# Side-chain changes in a minibinder for a putative pre-16S rRNA nuclease

The target is a putative pre-16S rRNA nuclease from Enterobacterales.

Target sequence: MMVIAFDFGIKNIGVAVGEKILKKGKALSKLTAYNGHPNWNDIKCLLNIWKPNYIVVGLPLNMDGTRQKITKKAEKFANLLKYKFNTSVQLHDERLSTKEARSLIFNQHGFKALKKDKIHSTAAVVILESWFNQTYCN

The starting binder has 87 residues: SAEEMLQRLYDLQLKVSDVAQQLGALAEKLAERILKAREEISRIIEEAEKRGGYTEEDKRKLKKAMKEAEELIAEVERKIEEVEARN

Folding the sequences together gives this model.
């Protein structure tokens, strides 16, 4: 089961891919966005290469669980993915810090994983691996 | 092992993705072939785990699927090398 995770942002969308059996994610190059609107052709190309069975979109919340303006945009992004590509999409709580995501990538890949575009995708790796672990626990 | 083969196919698909622009239309064709190989191996593993063990038919299917995956890896790696050599 191949899964793609997105870390939605208004300028940058982090991307990770992983095989559920392997329980490991890999950071892919970020996607650029214009006021929360990605290039949908770039996403189409990505999905044509990976053909994920499932998509996970991070749900950005305040630490107390309350919603933000970006939360609604992330939900809209998830709905458009489902509509445009007819793929199973789930929102996943992403209240992990970016510092933790950077630390995980540094430990696995050293300084090469800290390239600017990979930093934006490390949160997507955390989202994806968090989702793998929750699925098994449930 | 079957998990090692799934990892190799996953790594291969990462390589195809990295050079997709240089591969052009071939990128989607190779990605589809890699996907089918991964799905076949994953299906055999998942079904055997649901039954609680591997039958002789499962072992035969897995061995065949892994051999075909080895051939696919070699073919795709050659095509990637050809594309990279033109740079």
């Amino acid at each position: 089961m191949m899964v793609i995770a997105f870390d939605f942002g208004i300028k940058n969308i982090g991307v990770a891919v992983g095989e559920k059996i392997l329980k490991k994610g890999k950071a892919l190059s970020k996607l650029t966005a214009y006021n929360g609107h990605p290039n949908w052709n770039d996403i189409k190309c990505l999905l044509n290469i990976w053909k994920p069975n499932y998509i996970v979109v991070g749900l950005p919340l305040n630490m107390d669980g309350t919603r933000q303006k970006i939360t609604k945009k992330a939900e809209k992004f998830a709905n458009l993915l489902k509509y445009k590509f007819n793929t199973s999409v789930q929102l996943h709580d992403e209240r992990l810090s970016t510092k933790e995501a950077r630390s995980l990538i540094f430990n696995q890949h050293g300084f090469k994983a800290l390239k600017k575009d990979k930093i934006h995708s490390t949160a997507a790796v955390v989202i994806l691996e968090s989702w793998f672990n929750q699925t098994y626990c449930n | 092992s079957a998990e090692e083969m799934l990892q190799r196919l996953y790594d291969l698909q990462l390589k195809v993705s990295d050079v997709a622009q240089q591969l052009g239309a071939l990128a989607e064709k190779l990605a589809e072939r890699i996907l089918k190989a991964r799905e076949e191996i994953s299906r055999i593993i998942e079904e055997a785990e649901k039954r609680g063990g591997y039958t002789e038919e499962d072992k035969r299917k897995l061995k065949k699927a892994m051999k075909e995956a080895e051939e696919l890896i070699a073919e795709v790696e050659r095509k990637i090398e050809e594309v990279e050599a033109r740079n």

The site includes target strand residues M2, V17, G18 and E19, helical residues I21, L22, N48, I49 and W50, and loop residues K26 and K51. The binder meets it with helices 1 and 2. All structures and effects on binding described here are computed predictions, not laboratory measurements.

Each variant changes one binder residue in the template, meaning the best design so far.

## Q13W

Binder Q13, in helix 1, hydrogen-bonds to the backbone of target I49 and rests against target W50. How does Q13W stack up against the template on predicted binding?

Result: Behind it. The variant cannot be placed reliably on the target, perhaps because a rigid indole is too bulky here.

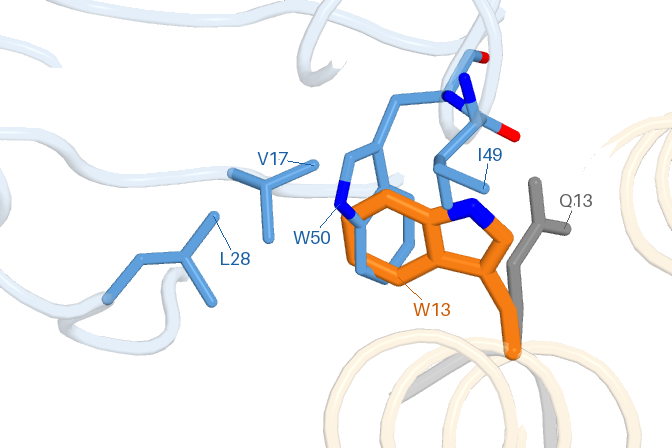
Q13W laid onto the earlier pose, with the old side chain gray, the new one orange, and target V17, L28, I49 and W50 blue. Only one of the repeated predictions is pictured each time, with dashes for its possible hydrogen bonds; the discussion ignores those that don't recur across predictions.

## A31D

Binder A31, in helix 2, touches target I49. Is A31D expected to enhance or reduce affinity?

Result: Expected to reduce it. No dependable binding arrangement emerges. A plausible cause is the cost of stripping water from a carboxylate beside a nonpolar side chain.

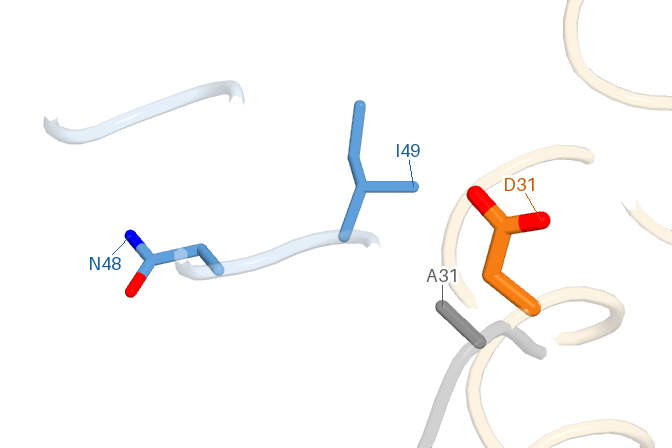
A31D beside target N48 and I49.

## K36E

Binder K36, in helix 2, has no lasting contact with the target. Were the binder to carry K36E, how would it fare?

Result: Likely on par with the template, which is retained. Glutamate also makes no consistent contact, which probably explains why reversing the charge matters so little.

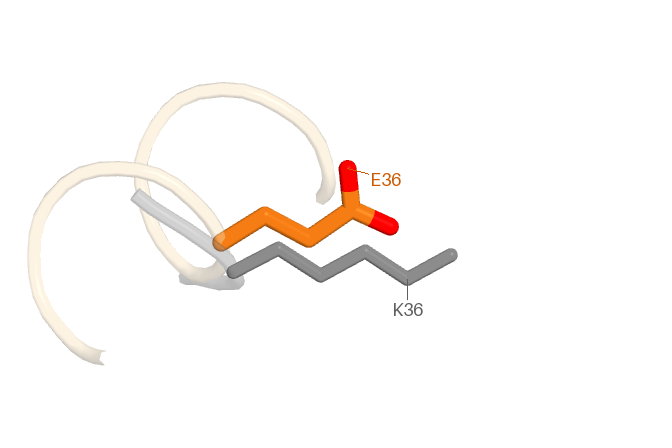
K36E, with no target residue near enough to draw.

## Q13M

Binder Q13 offers a hydrogen bond to the target's I49 backbone while lying against W50. How does Q13M compare with the template on predicted binding?

Result: Ahead of it, and Q13M is carried forward. Methionine packs against both target residues. Its flexible, nonpolar chain seems to suit this surface well enough to outweigh the loss of that hydrogen bond and of another between binder E28 and target N48.

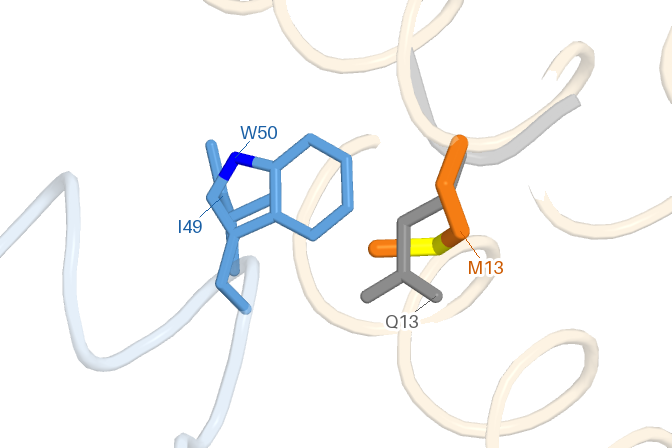
Q13M beside target I49 and W50.

## A31M

Binder A31 meets target I49 with just a methyl side chain. Is A31M expected to raise or lower affinity?

Result: Expected to do neither, so alanine stays. Methionine reaches target I49 and W50. Binder M13 and R38 gain contact with target M2, but M13 leaves target I49, so the gains and losses may cancel.

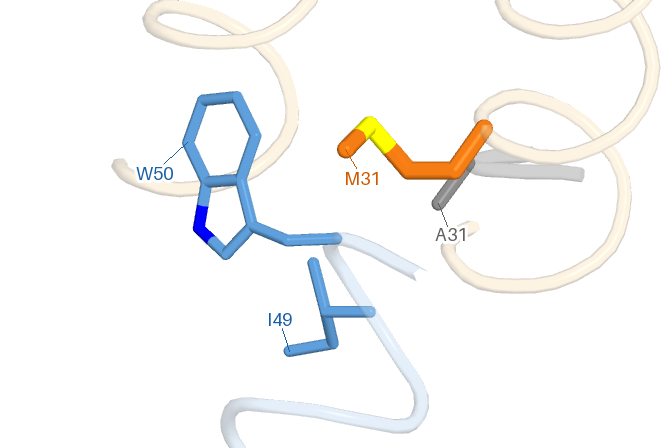
A31M beside target I49 and W50.

## E28V

In the current template, binder E28 in helix 2 forms a salt bridge with target K51. How would the binder fare with E28V?

Result: Likely better, and this variant becomes the template. Valine only grazes target N48, I49 and K51. Elsewhere, binder R38 and E46 gain contact with target M2 and I21, respectively, while binder D18 loses its salt bridge to target K118. Valine's own contacts explain little, so the benefit may come from a shift in how the binder sits.

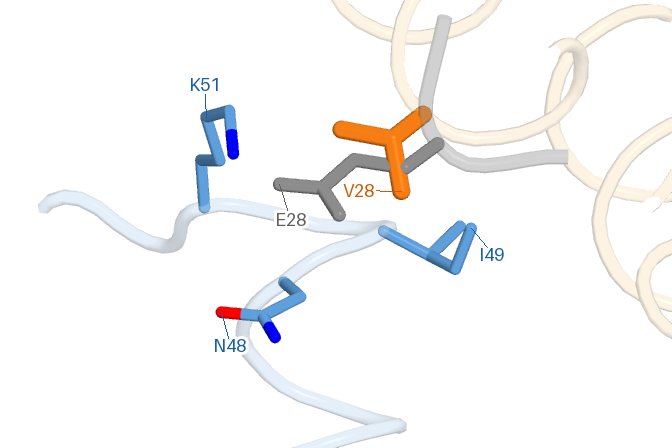
E28V beside target N48, I49 and K51.

## M13L

Binder M13 lies against target I49 and W50. Where does M13L stand relative to the template on predicted binding?

Result: Far behind it. Leucine keeps only target W50. The bridge from binder D18 to target K118 returns, but binder R38 and E46 lose target M2 and I21. A shorter, forked chain may be unable to span the surface that methionine covers.

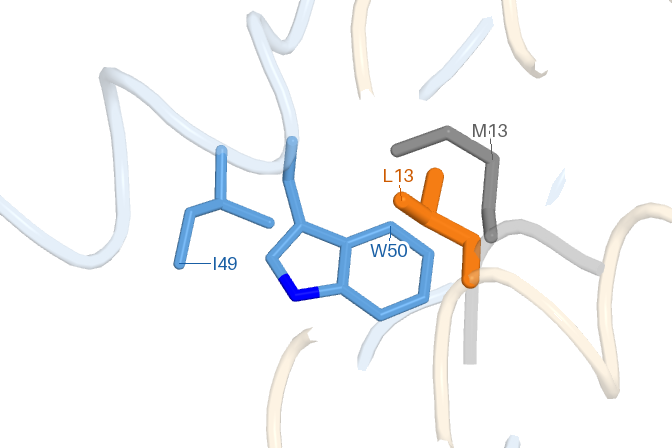
M13L beside target I49 and W50.

## S42I

Binder S42, in helix 2, touches target I21. Is S42I expected to strengthen or weaken binding?

Result: Expected to weaken it. Isoleucine merely brushes target E19 and I21. Binder L6 loses target I21, and binder Y10 loses both its contact with target G18 and a hydrogen bond to the target's K26 backbone. The added bulk may nudge helix 1 out of place.

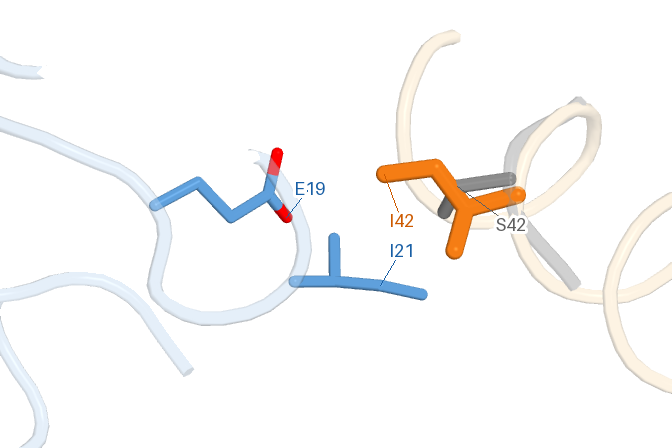
S42I beside target E19 and I21, with the old binder laid onto the new pose.

## S17I

Binder S17, in helix 1, touches target W50 and hydrogen-bonds to it. Were the binder to carry S17I, how would it fare?

Result: Likely far worse than the template. Its position on the target becomes uncertain. Isoleucine's side chain cannot make the hydrogen bond, and its branching may crowd the indole.

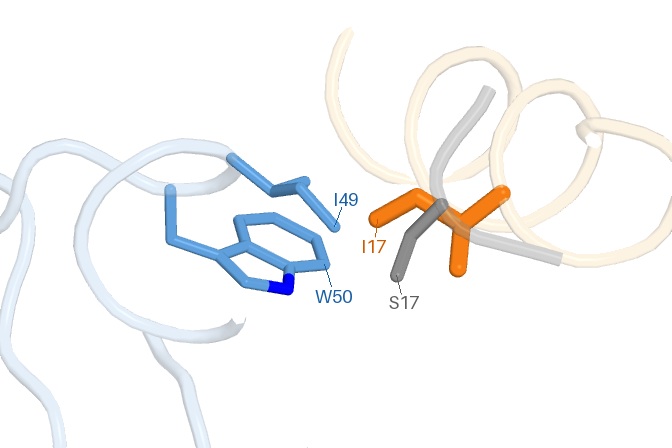
S17I beside target I49 and W50.

## L14A

Binder L14, in helix 1, sits against target K26 and W50. How does L14A stack up on predicted binding?

Result: Far behind the template. Alanine still touches both residues, and binder D11 and E32 gain salt bridges to target K26 and K51. However, binder L6 and R38 lose target I21 and M2, and binder Y10 loses its bond to the target's K26 backbone. A methyl group probably fills too little space to support the surrounding interface.

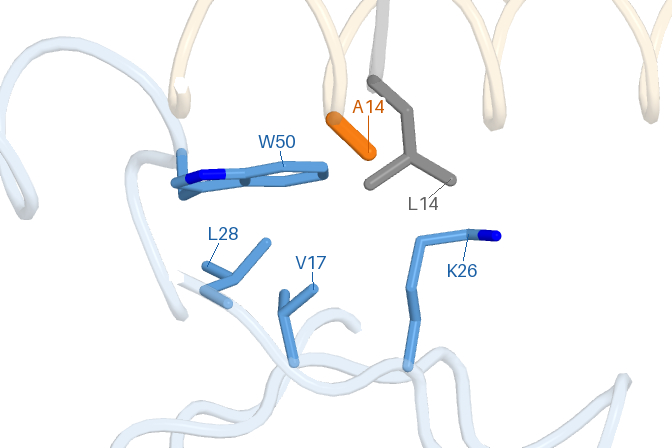
L14A among target V17, K26, L28 and W50.

## M13I

Binder M13 spans target I49 and W50. Is M13I expected to enhance or reduce affinity?

Result: Expected to reduce it greatly. The prediction settles on no trustworthy complex. Isoleucine is nonpolar too, so its shorter reach and its branch beside the backbone are the likelier problems.

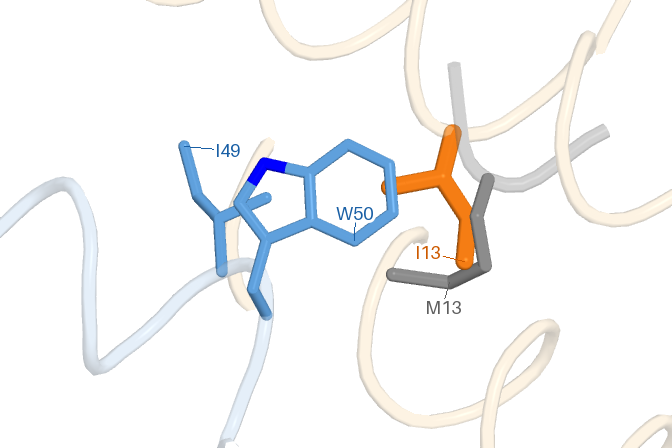
M13I beside target I49 and W50.

## L14Y

Binder L14 presents an aliphatic side chain to target K26 and W50. How would the binder fare with L14Y?

Result: Likely far worse than the template. Tyrosine keeps both neighbors, but binder Y10 loses its bond to the target's K26 backbone, and binder R38 leaves target M2. Together with L14A, this suggests a space suited to leucine's size and shape.

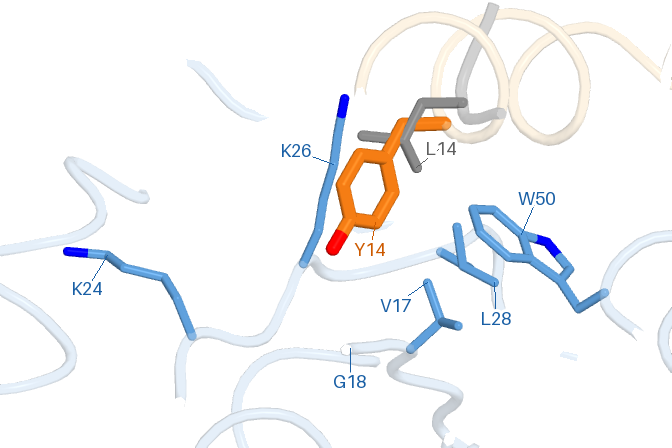
L14Y among target V17, G18, K24, K26, L28 and W50.

## Y10S

Binder Y10, in helix 1, nestles among target M2, V17, G18 and W50 and hydrogen-bonds to the target backbone at V17 and K26. How does Y10S compare with the template on predicted binding?

Result: Far behind it. No reliable placement is found. Serine retains a hydroxyl but presumably leaves the ring's space empty.

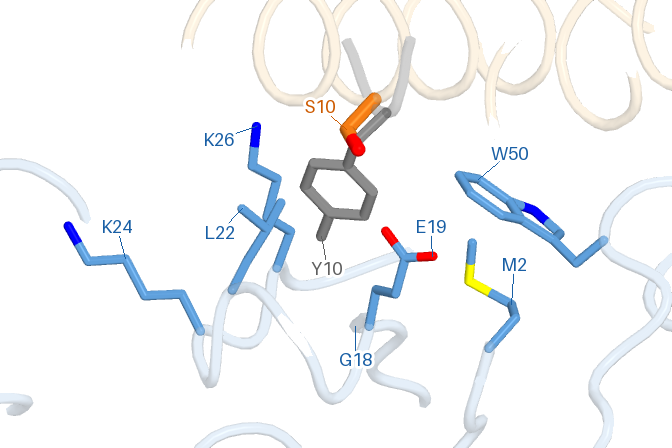
Y10S among target M2, G18, K26, W50 and their neighbors.

## Y10F

Binder Y10 combines packing against target M2, V17, G18 and W50 with hydrogen bonds to the target backbone. Is Y10F expected to raise or lower affinity?

Result: Expected to raise it, and Y10F joins the template. Phenylalanine keeps that packing and also lies against target K26, though the hydrogen bonds disappear and binder E46 loses target I21. The ring appears to be what matters, and the hydroxyl's bonds may not repay the cost of burying it.

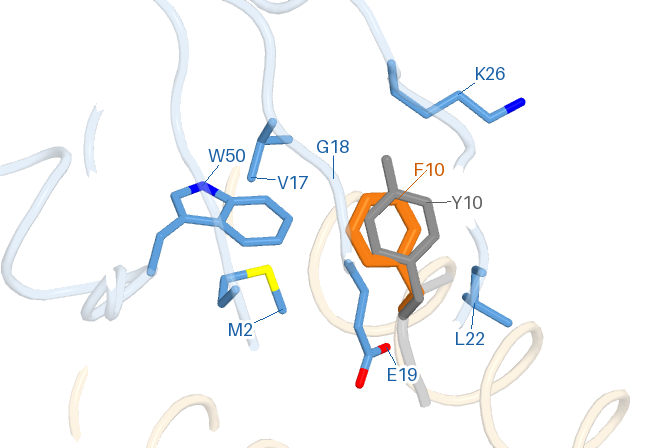
Y10F among target M2, V17, G18, K26, W50 and their neighbors.

## S17H

Binder S17 still touches and hydrogen-bonds to target W50. Were the binder to carry S17H, how would it fare?

Result: Likely better than the template, and the change is kept. Histidine preserves both interactions and reaches target L28. Binder L6 and Q7 gain target L22, and binder E46 regains target I21. Unlike isoleucine, the flat imidazole adds surface while still hydrogen-bonding, which may explain the difference.

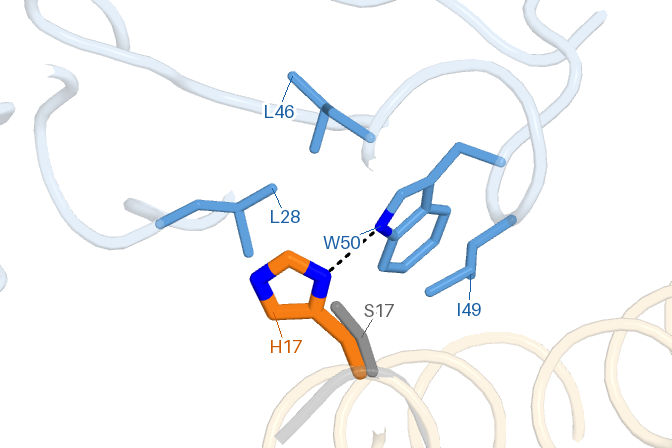
S17H beside target L28, L46, I49 and W50.

## Q7M

Binder Q7, in helix 1, now touches target L22. How does Q7M stack up on predicted binding?

Result: Roughly level with the template, so glutamine stays. Methionine contacts target L22 and K24, but the extra reach apparently adds little.

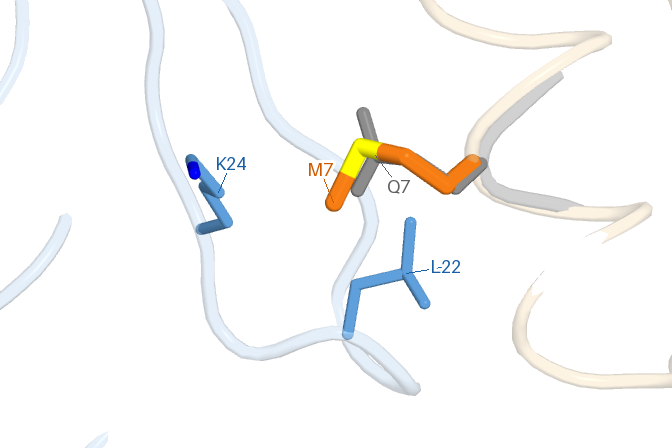
Q7M beside target L22 and K24.

## M13V

In the updated template, binder M13 still contacts target I49 and W50. Is M13V expected to strengthen or weaken binding?

Result: Expected to weaken it greatly. Valine touches only target W50, while binder Q7 and L35 lose target L22 and K51. Like leucine, it seems too short to span the patch.

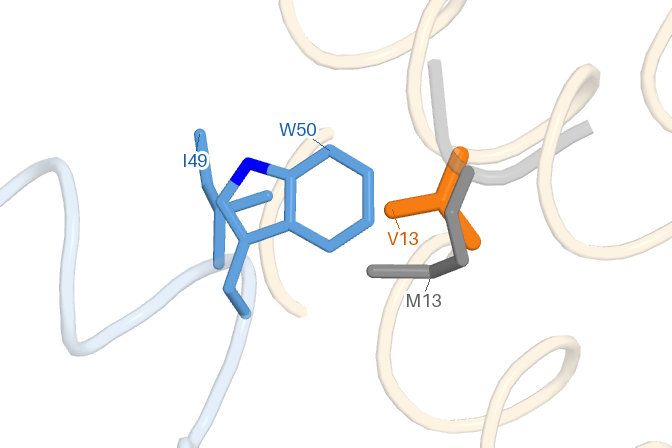
M13V beside target I49 and W50.

## M13W

Binder M13 lays a flexible chain across target I49 and W50. How would the binder fare with M13W?

Result: Likely far worse than the template. As with Q13W, no convincing bound arrangement appears, suggesting that nonpolar bulk cannot substitute for fit.

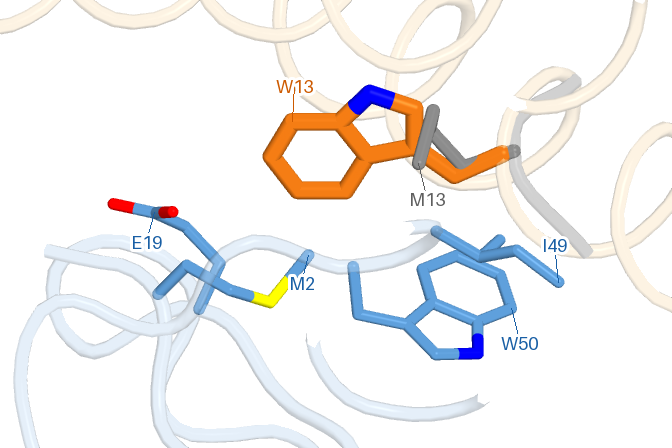
M13W among target M2, E19, I49 and W50.

## Y10F/Q13M/S17H/E28V

The best design overall carries these four changes and is predicted to bind far better than the start, with a confidently modelled interface.

Final sequence: SAEEMLQRLFDLMLKVHDVAQQLGALAVKLAERILKAREEISRIIEEAEKRGGYTEEDKRKLKKAMKEAEELIAEVERKIEEVEARN

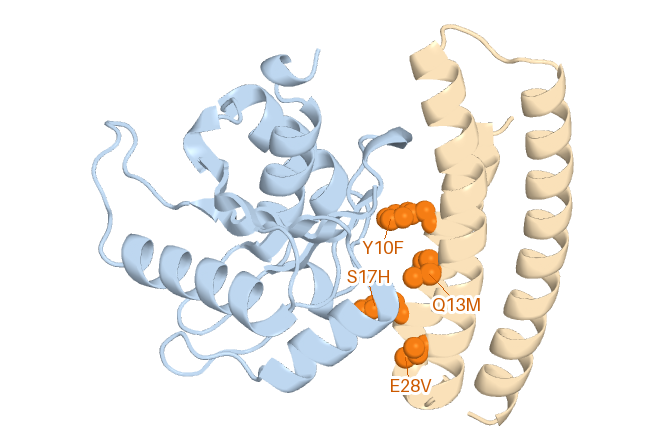
The final complex, with the target pale blue, the binder pale orange, and side chains that differ from the start as orange spheres.

## What this target wants from a binder

The predictions favor a closely fitted face of binder helix 1, with positions 10, 13, 14 and 17 gathered around target W50. Position 10 does best with phenylalanine, an aromatic ring without a hydroxyl. Position 13 favors long, unbranched methionine, which also reaches target I49. Position 14 prefers leucine to either alanine or tyrosine. Position 17 favors histidine, which hydrogen-bonds to target W50 and touches target L28.

Around this core, binder L6, Q7 and E46 cover the target's I21 and L22 patch, binder A31 and L35 lie along target I49 to K51, and binder R38 and D18 form salt bridges with target E19 and K118. Valine is favored over glutamate at binder position 28, though the reason is unclear. Methionine at binder 7 or 31 and glutamate at 36 are tolerated without evident gain.

The predictions argue against removing the binder's ring at 10, placing branched residues or tryptophan at 13, shrinking or enlarging 14, using isoleucine at 17 or 42, and putting aspartate at 31. Against this target, side-chain shape appears to count for more than hydrophobicity alone.